# Shaping a nanobody against GspF

The starting design is a nanobody modelled against a mostly helical surface of general secretion pathway protein GspF, from unclassified Ectothiorhodospiraceae. The target sequence may represent a single domain.

Target: MKYKNHPKSVEQYVKLVDDTLIDVEEFMACLEFDMDEPGEQLHILEPIAAVLTKMRAEMTDGSYLFGKDDLPFMDVANKLSQSLPFTQHLAVINETHIKGLDIEDD

Starting nanobody: EVKLVESGGGLVQPGGSLRLSCAASGSISILDRMGWYRQTPGKQRDLVADIYIDDLIFYGDSVKGRFTISRDNTKNTVYLQMNSLKPEDTAVYYCYGRDEGGDRYWGQGTQVTVSS

A model of the two together, with the target as the first chain:
């Protein structure tokens, strides 16, 4: 069964980064309001939000470059639950960062 | 005001199929992203599937290959075709949407029960 599972244009890629950052920030805000013990998940999420924020700013000013190595958040992101709305988005953003926009669909 | 209305839930035997629908009504704003989440008692809502207006799609690991999400942008409607259903798919399924401004909308949920 074939479907589009990677962005195919700059516009799709930027939108994915935008939406993923919004999802991460909203989840962090929920943890802060539910603050019995926000600790480890908030600590994991803050670096992810920082990297996405930097990427998005670079995309706006034209300085963003595709790379050869994992984005800085991937070691931390691998600890996230797969049921969260953004865990798979982060993996796709990372793959796009490394391989560019011409990735074969599943 | 945007409202999301789910339909198509019910009781089905293991190995069976169901098709969920969710229609957005109210404001004419096109939803950038629509999707489905599910929740069992005592657990957090899990991502089942997401679809963007430009047809970028994500699936949860446990449903990949068995479920298919699609959307009809002319009706602002999202569908979930659920095949090869398992008892573990038993949950309340919630429709989810996000508009261009980033506002989130949730449906009231529809029960799916997979049991012999």
């Amino acid at each position: 069964m074939k479907y589009k599972n990677h962005p195919k244009s700059v516009e799709q890629y930027v939108k994915l980064v935008d939406d993923t950052l919004i999802d991460v920030e909203e989840f962090m805000a929920c943890l802060e309001f539910d603050m019995d013990e926000p600790g480890e998940q908030l600590h994991i999420l803050e670096p992810i939000a920082a990297v996405l924020t930097k990427m998005r700013a670079e995309m706006t000013d034209g300085s963003y470059l595709f790379g050869k190595d994992d984005l800085p958040f991937m070691d931390v992101a691998n600890k996230l639950s797969q049921s969260l709305p953004f865990t798979q988005h982060l993996a796709v953003i990372n793959e796009t960062h490394i391989k560019g926009l011409d990735i074969e669909d599943d | 005001e945007v409202k999301l209305v789910e339909s198509g839930g019910g009781l089905v035997q293991p190995g069976g199929s169901l098709r969920l629908s969710c229609a957005a009504s109210g404001s004419i704003s096109i939803l950038d992203r629509m999707g489905w989440y599910r929740q069992t008692p005592g657990k957090q809502r899990d991502l089942v599937a997401d679809i963007y207006i430009d047809d970028l799609i994500f699936y949860g690991d446990s449903v990949k290959g068995r479920f298919t999400i699609s959307r009809d942008n002319t009706k602002n409607t999202v569908y979930l075709q659920m095949n090869s259903l398992k008892p573990e798919d038993t949950a309340v399924y919630y429709c989810y949407g996000r508009d261009e401004g980033g506002d989130r909308y949730w449906g009231q949920g529809t029960q799916v029960t997979v049991s012999s």

Numbering is sequential along each chain, without an antibody scheme. The nanobody's CDR2 lies along the target's N-terminal loop and reaches its helices, while R33, R98 and R104 pair with the target's acidic D23 and E26. Framework residues meet target S83 and P85.

All structures and changes in binding here are computed, not measured in the laboratory. Substitutions are always in the nanobody, and each candidate is built on and compared with the current lead, initially the starting design.

## L56->I/R104->N

Problem: What do L56->I in CDR2 and R104->N in CDR3 do?

Solution: The predicted effect is strongly negative, with no reliable pose. L56 rests against target K4, N5 and H6, and R104 forms a salt bridge with target E26. Altered branching or lost charge could be responsible.

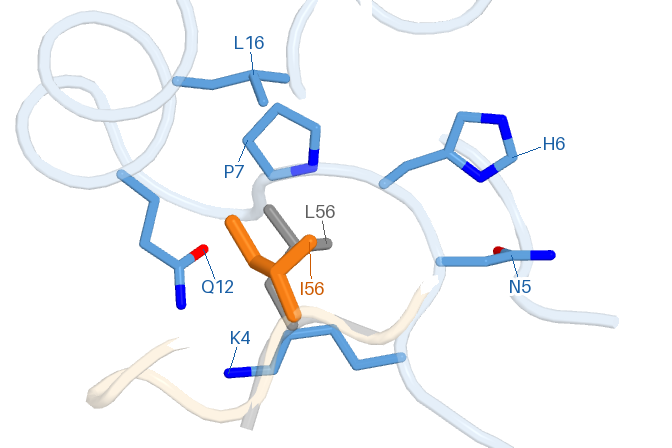
L56->I overlaid on the earlier pose near target K4, N5 and H6, with the old side chain gray, the new orange and target residues blue. Dashes in these pictures mark polar contacts in a single prediction; the text goes by what most predictions agree on, which may be fewer bonds.

## F58->I/E100->D

Problem: How does F58->I in CDR2 fare with E100->D in CDR3?

Solution: This candidate is far superior by the score and becomes the current lead. I58 keeps the ring's contacts with target Q88, H89 and V92 but releases L16, while position 100 makes no steady contact either way. The smaller side chain may let the nanobody resettle: its L47 reaches target Q88 and H89, and its D55 gains a backbone hydrogen bond to target K4. Its Y52 and Y59 lose hydrogen bonds.

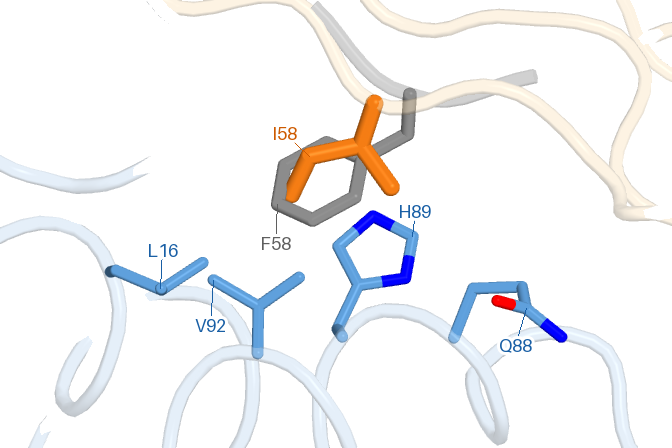
F58->I beside target L16, Q88, H89 and V92.

## R33->K/L56->S

Problem: What follows from R33->K in CDR1 and L56->S in CDR2?

Solution: The candidate is far inferior by the score, and its placement is uncertain. Lysine may not reproduce R33's salt bridge to target D23, and serine offers little of leucine's surface against target N5 and H6.

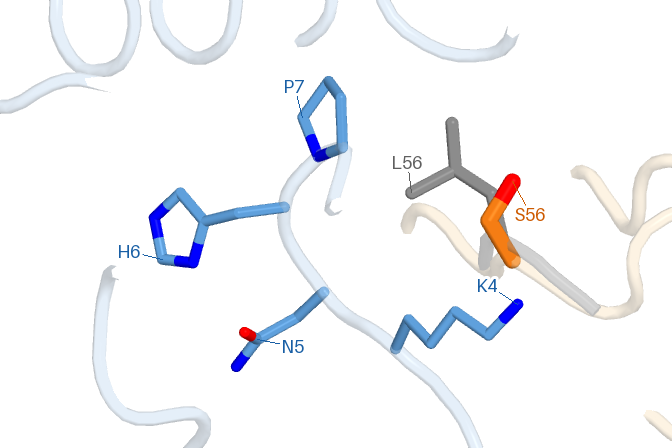
L56->S overlaid on the earlier pose near target N5 and H6.

## I58->F/D103->N

Problem: What happens when I58->F restores the ring, alongside D103->N in CDR3?

Solution: The predicted effect is negative. F58 regains target L16, but the nanobody's recent L47 and D55 contacts disappear. Position 103 has no steady partner, so this reversal suggests that isoleucine suits position 58 better, although neither comparison isolates it.

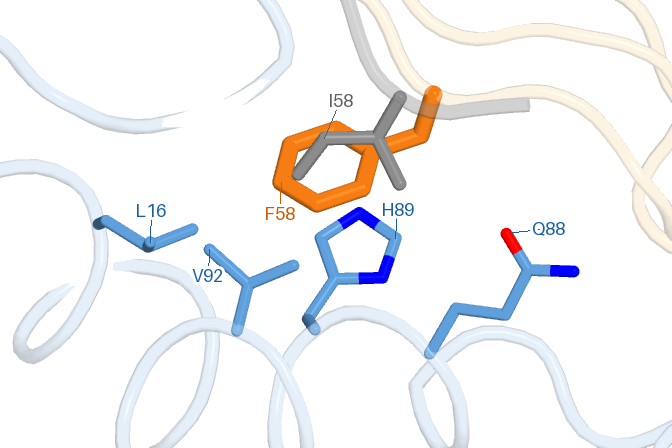
I58->F beside target L16, Q88, H89 and V92.

## D32->E/Y52->K

Problem: How do D32->E in CDR1 and Y52->K in CDR2 compare with the current lead?

Solution: They are much inferior by the score, giving no dependable pose. Both original residues touch target K15, D32 through a salt bridge. Glutamate keeps that charge, whereas lysine replaces a ring with a positive group that K15 may repel.

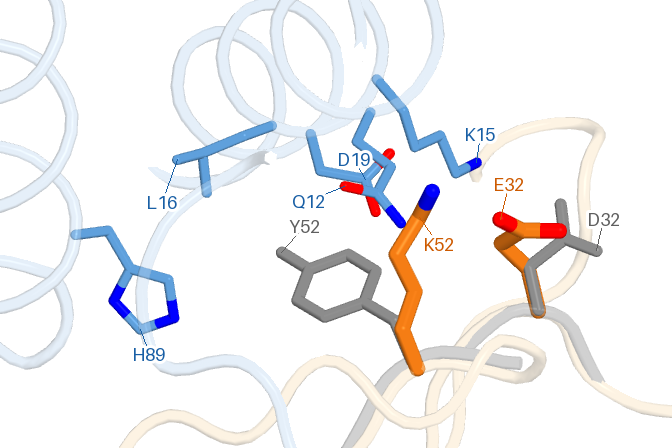
Y52->K/D32->E overlaid on the earlier pose near target K15 and D19.

## D32->G/Y52->F/L56->S/R104->K

Problem: What does D32->G/Y52->F/L56->S/R104->K do across all three CDRs?

Solution: The predicted effect is sharply negative, and docking is unresolved. Glycine cannot pair with target K15, serine shrinks the surface facing N5 and H6, phenylalanine drops a hydroxyl, and lysine reshapes the charge facing E26. Their contributions cannot be separated.

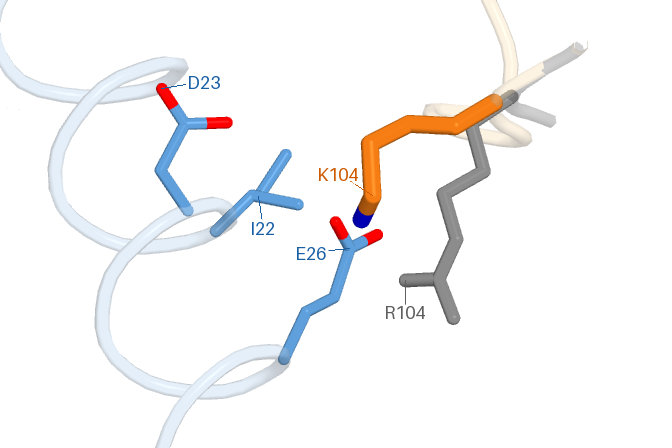
R104->K overlaid on the earlier pose near target I22, D23 and E26.

## D54->V/R98->I

Problem: What comes of the hydrophobic pair D54->V in CDR2 and R98->I in CDR3?

Solution: A large negative effect is predicted, without a trustworthy pose. D54 hydrogen-bonds to target Q12 and K4, and R98 forms salt bridges with target D23 and E26. Nonpolar side chains probably serve these polar partners poorly.

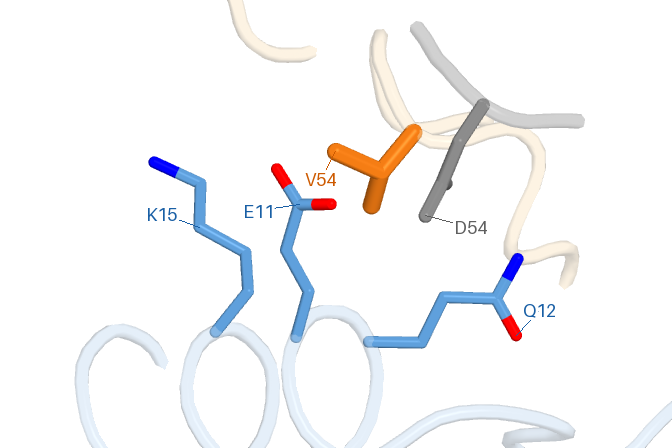
D54->V near target E11, Q12 and K15.

## D55->G/I57->T

Problem: How does CDR2 respond to D55->G/I57->T?

Solution: The candidate is far inferior by the score, with no clear binding mode. Both original residues bond backbone to backbone with target K4, and I57 lies against target Y3. Glycine's flexibility and threonine's polarity might unsettle that pairing in this lead.

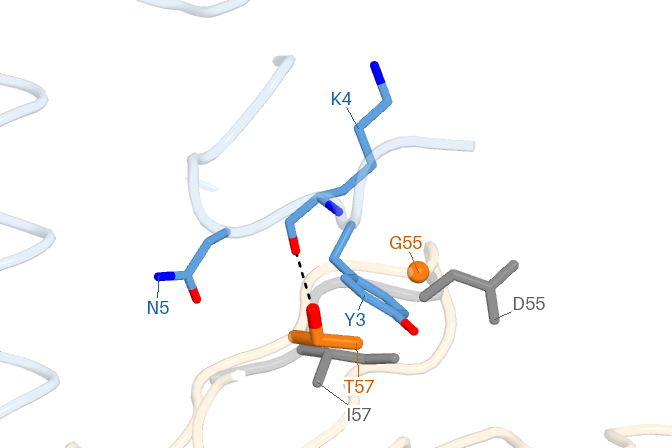
I57->T/D55->G beside target Y3, K4 and N5.

## D32->Y/R98->K

Problem: What is the effect of D32->Y in CDR1 with R98->K in CDR3?

Solution: It is predicted to be strongly negative, leaving the pose uncertain. Tyrosine adds bulk and removes the charge facing target K15. Lysine stays positive but may not span target D23 and E26 as arginine's broad guanidinium group does.

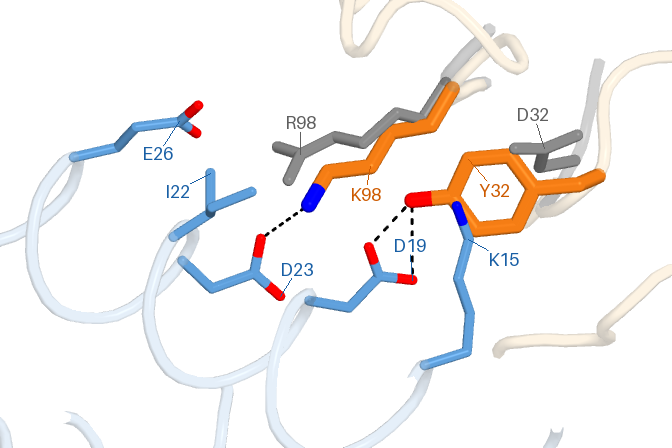
R98->K/D32->Y near target K15, D23 and E26.

## D32->E/I57->Y

Problem: How does D32->E fare with I57->Y in CDR2?

Solution: This pair is inferior by the score. E32 preserves the salt bridge to target K15. Y57 keeps its backbone bond but leans on target K4 instead of Y3, and the nanobody's D54 and D55 lose their backbone bonds to K4. The larger ring may displace the loop.

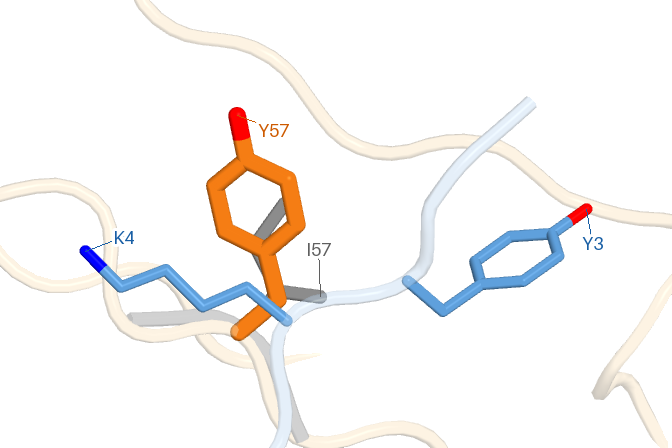
I57->Y beside target Y3 and K4.

## Y52->F/D55->G

Problem: What do Y52->F and D55->G do together in CDR2?

Solution: The predicted effect is heavily negative, and no convincing pose emerges. Y52 touches target K15 and D55 bonds to target K4 through its backbone. Both interactions remain chemically possible, so the contacts do not explain the loss.

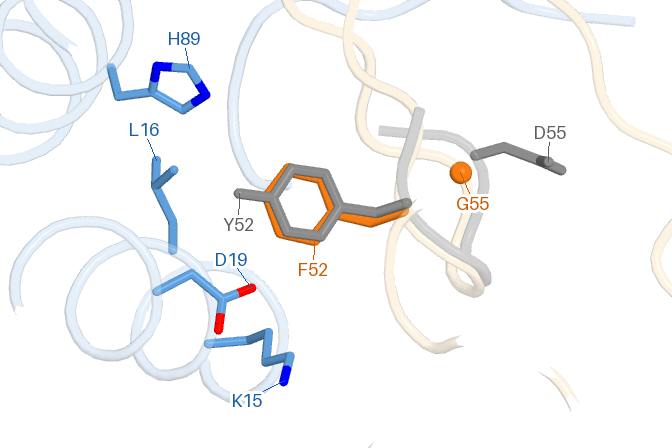
Y52->F/D55->G near target K15, L16 and D19.

## D54->Y/Y96->H

Problem: What results from D54->Y in CDR2 and Y96->H in CDR3?

Solution: By the score this candidate is far inferior, and it cannot be placed reliably. A large ring may crowd target Q12, where D54 hydrogen-bonds. Y96 only grazes target D23, though its replacement could also matter.

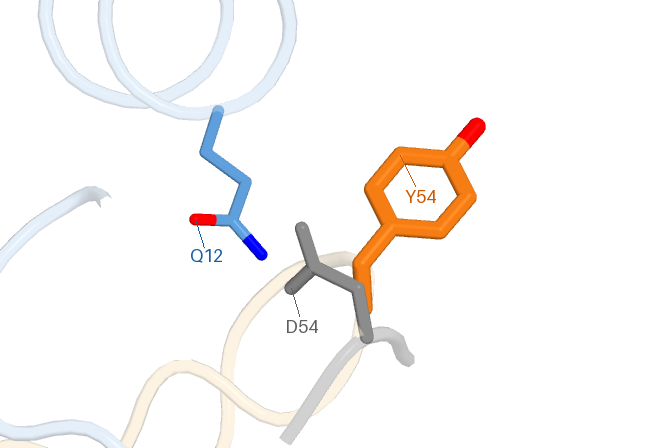
D54->Y overlaid on the earlier pose beside target Q12.

## D32->Q/I53->R/G102->Y/R104->N

Problem: How does D32->Q/I53->R/G102->Y/R104->N, spanning all three CDRs, perform?

Solution: The predicted effect is positive, making this the current lead. Q32 trades the salt bridge with target K15 for a hydrogen bond to target D19, which the nanobody's Y52 also bonds again. Y102 covers target I22, out of glycine's reach. N104 hydrogen-bonds to target E26, so a charge here appears dispensable. R53 makes no steady contact, and no single substitution can be credited.

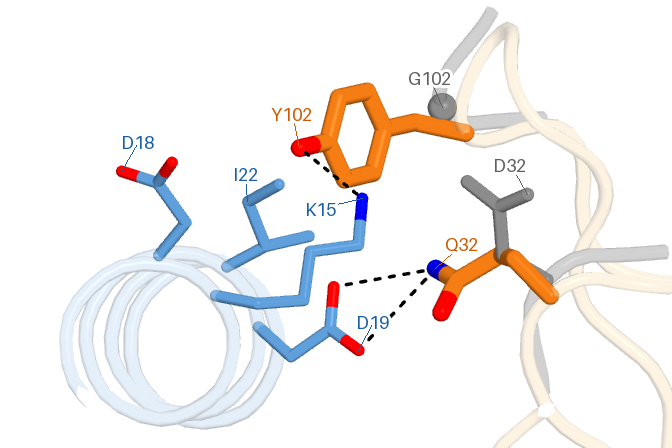
D32->Q/G102->Y near target K15, D19 and I22.

## D54->S/D55->R/I57->L/Y102->F

Problem: What happens with D54->S/D55->R/I57->L in CDR2 plus Y102->F in CDR3?

Solution: The result is much inferior by the score, with no settled pose. Three residues that bond to target K4 change at once, and arginine brings positive charge near that lysine. Phenylalanine could still cover target I22, making CDR2 the likelier cause.

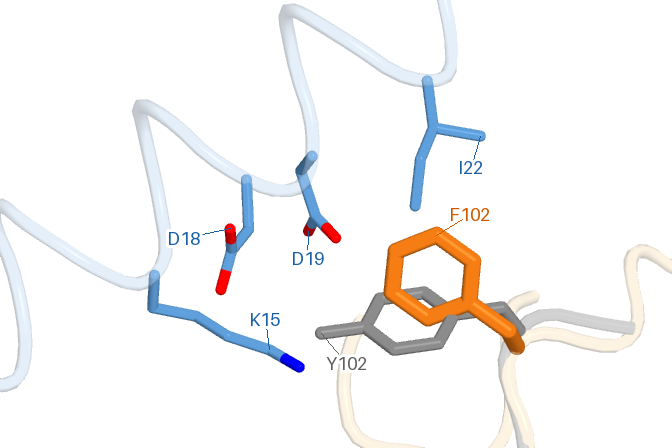
Y102->F overlaid on the earlier pose near target D19 and I22.

## D55->G/I57->T

Problem: What does D55->G/I57->T do in the present lead?

Solution: The predicted effect is neutral, and the current lead stays. Both backbone bonds to target K4 survive. G55 loses contact with target Y3, while T57 keeps it and adds a hydrogen bond to K4's backbone. The same pair fared far worse earlier, so tolerance apparently depends on the surrounding sequence.

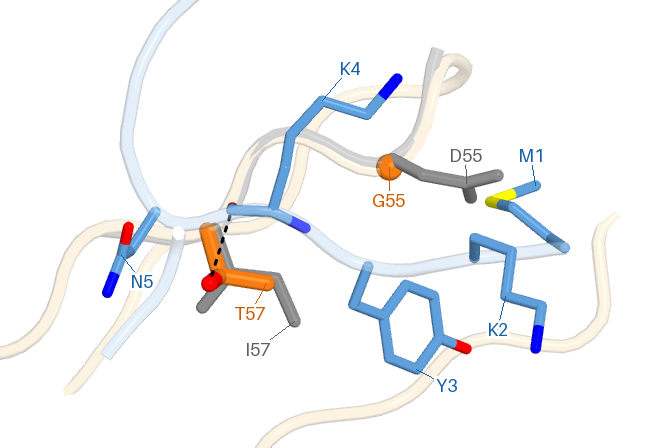
I57->T/D55->G beside target Y3, K4 and N5.

## Q32->R/D55->G/R98->K/Y102->S

Problem: How does Q32->R/D55->G/R98->K/Y102->S fare across the three CDRs?

Solution: A strongly negative effect is predicted, with docking left ambiguous. R98 now pairs with target D19, D23 and E26, a network lysine may not sustain. Serine offers little cover for target I22, and arginine replaces the amide bonding to D19. G55 was just tolerated alongside T57.

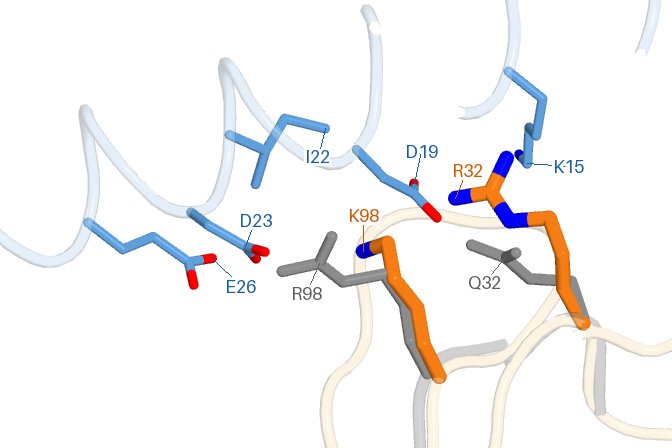
R98->K/Q32->R overlaid on the earlier pose near target D19, D23 and E26.

## Y52->F/D55->E/Y59->H/N104->Q

Problem: What follows from Y52->F/D55->E/Y59->H in CDR2 with N104->Q in CDR3?

Solution: The candidate is far inferior by the score and lacks a credible pose. Phenylalanine cannot make Y52's hydroxyl bond to target D19. Longer side chains at 55 and 104 may disturb contacts with target Y3 and E26, while Y59 only brushes target Q88.

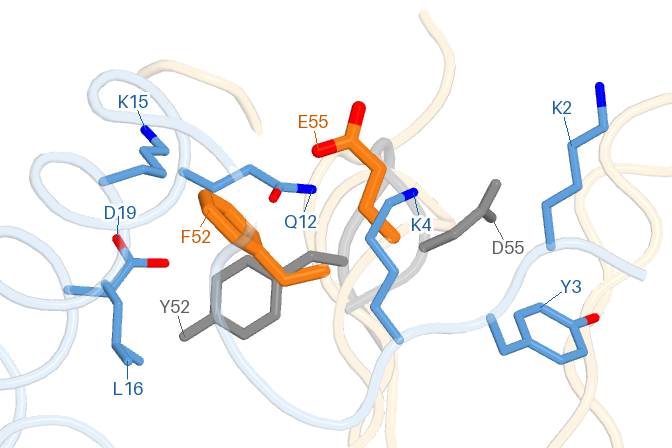
Y52->F/D55->E overlaid on the earlier pose near target Y3, K4 and D19.

## The overall best design

The best design carries D32->Q/I53->R/F58->I/E100->D/G102->Y/R104->N. It is far superior to the start by the score, and its interface is predicted with confidence.

Final nanobody: EVKLVESGGGLVQPGGSLRLSCAASGSISILQRMGWYRQTPGKQRDLVADIYRDDLIIYGDSVKGRFTISRDNTKNTVYLQMNSLKPEDTAVYYCYGRDDGYDNYWGQGTQVTVSS

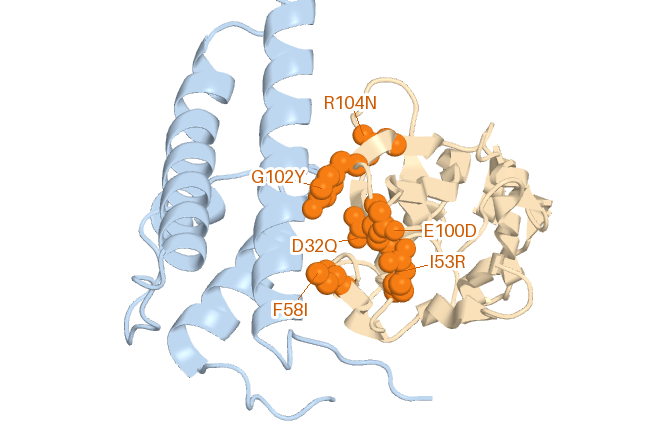
The final complex, with the target pale blue, the nanobody pale orange and side chains that differ from the start as orange spheres.

## What the target wants

On the target's acidic helix, the predictions favor nanobody arginines at 33 and 98, with hydrogen-bonding Q32 and Y52 facing D19 and N104 facing E26. They also favor a ring at 102 over target I22, and isoleucine over phenylalanine at 58 against target Q88, H89 and V92.

Along the target's N-terminal loop, they favor backbone bonds to K4 from nanobody positions 54, 55 and 57, with aspartate at 54, leucine at 56 and a compact, branched residue at 57.

They argue against lysine at 33 or 98, replacing Y52, D54 or L56, and a bulky ring at 57. Because every candidate combines substitutions, these preferences remain inferences.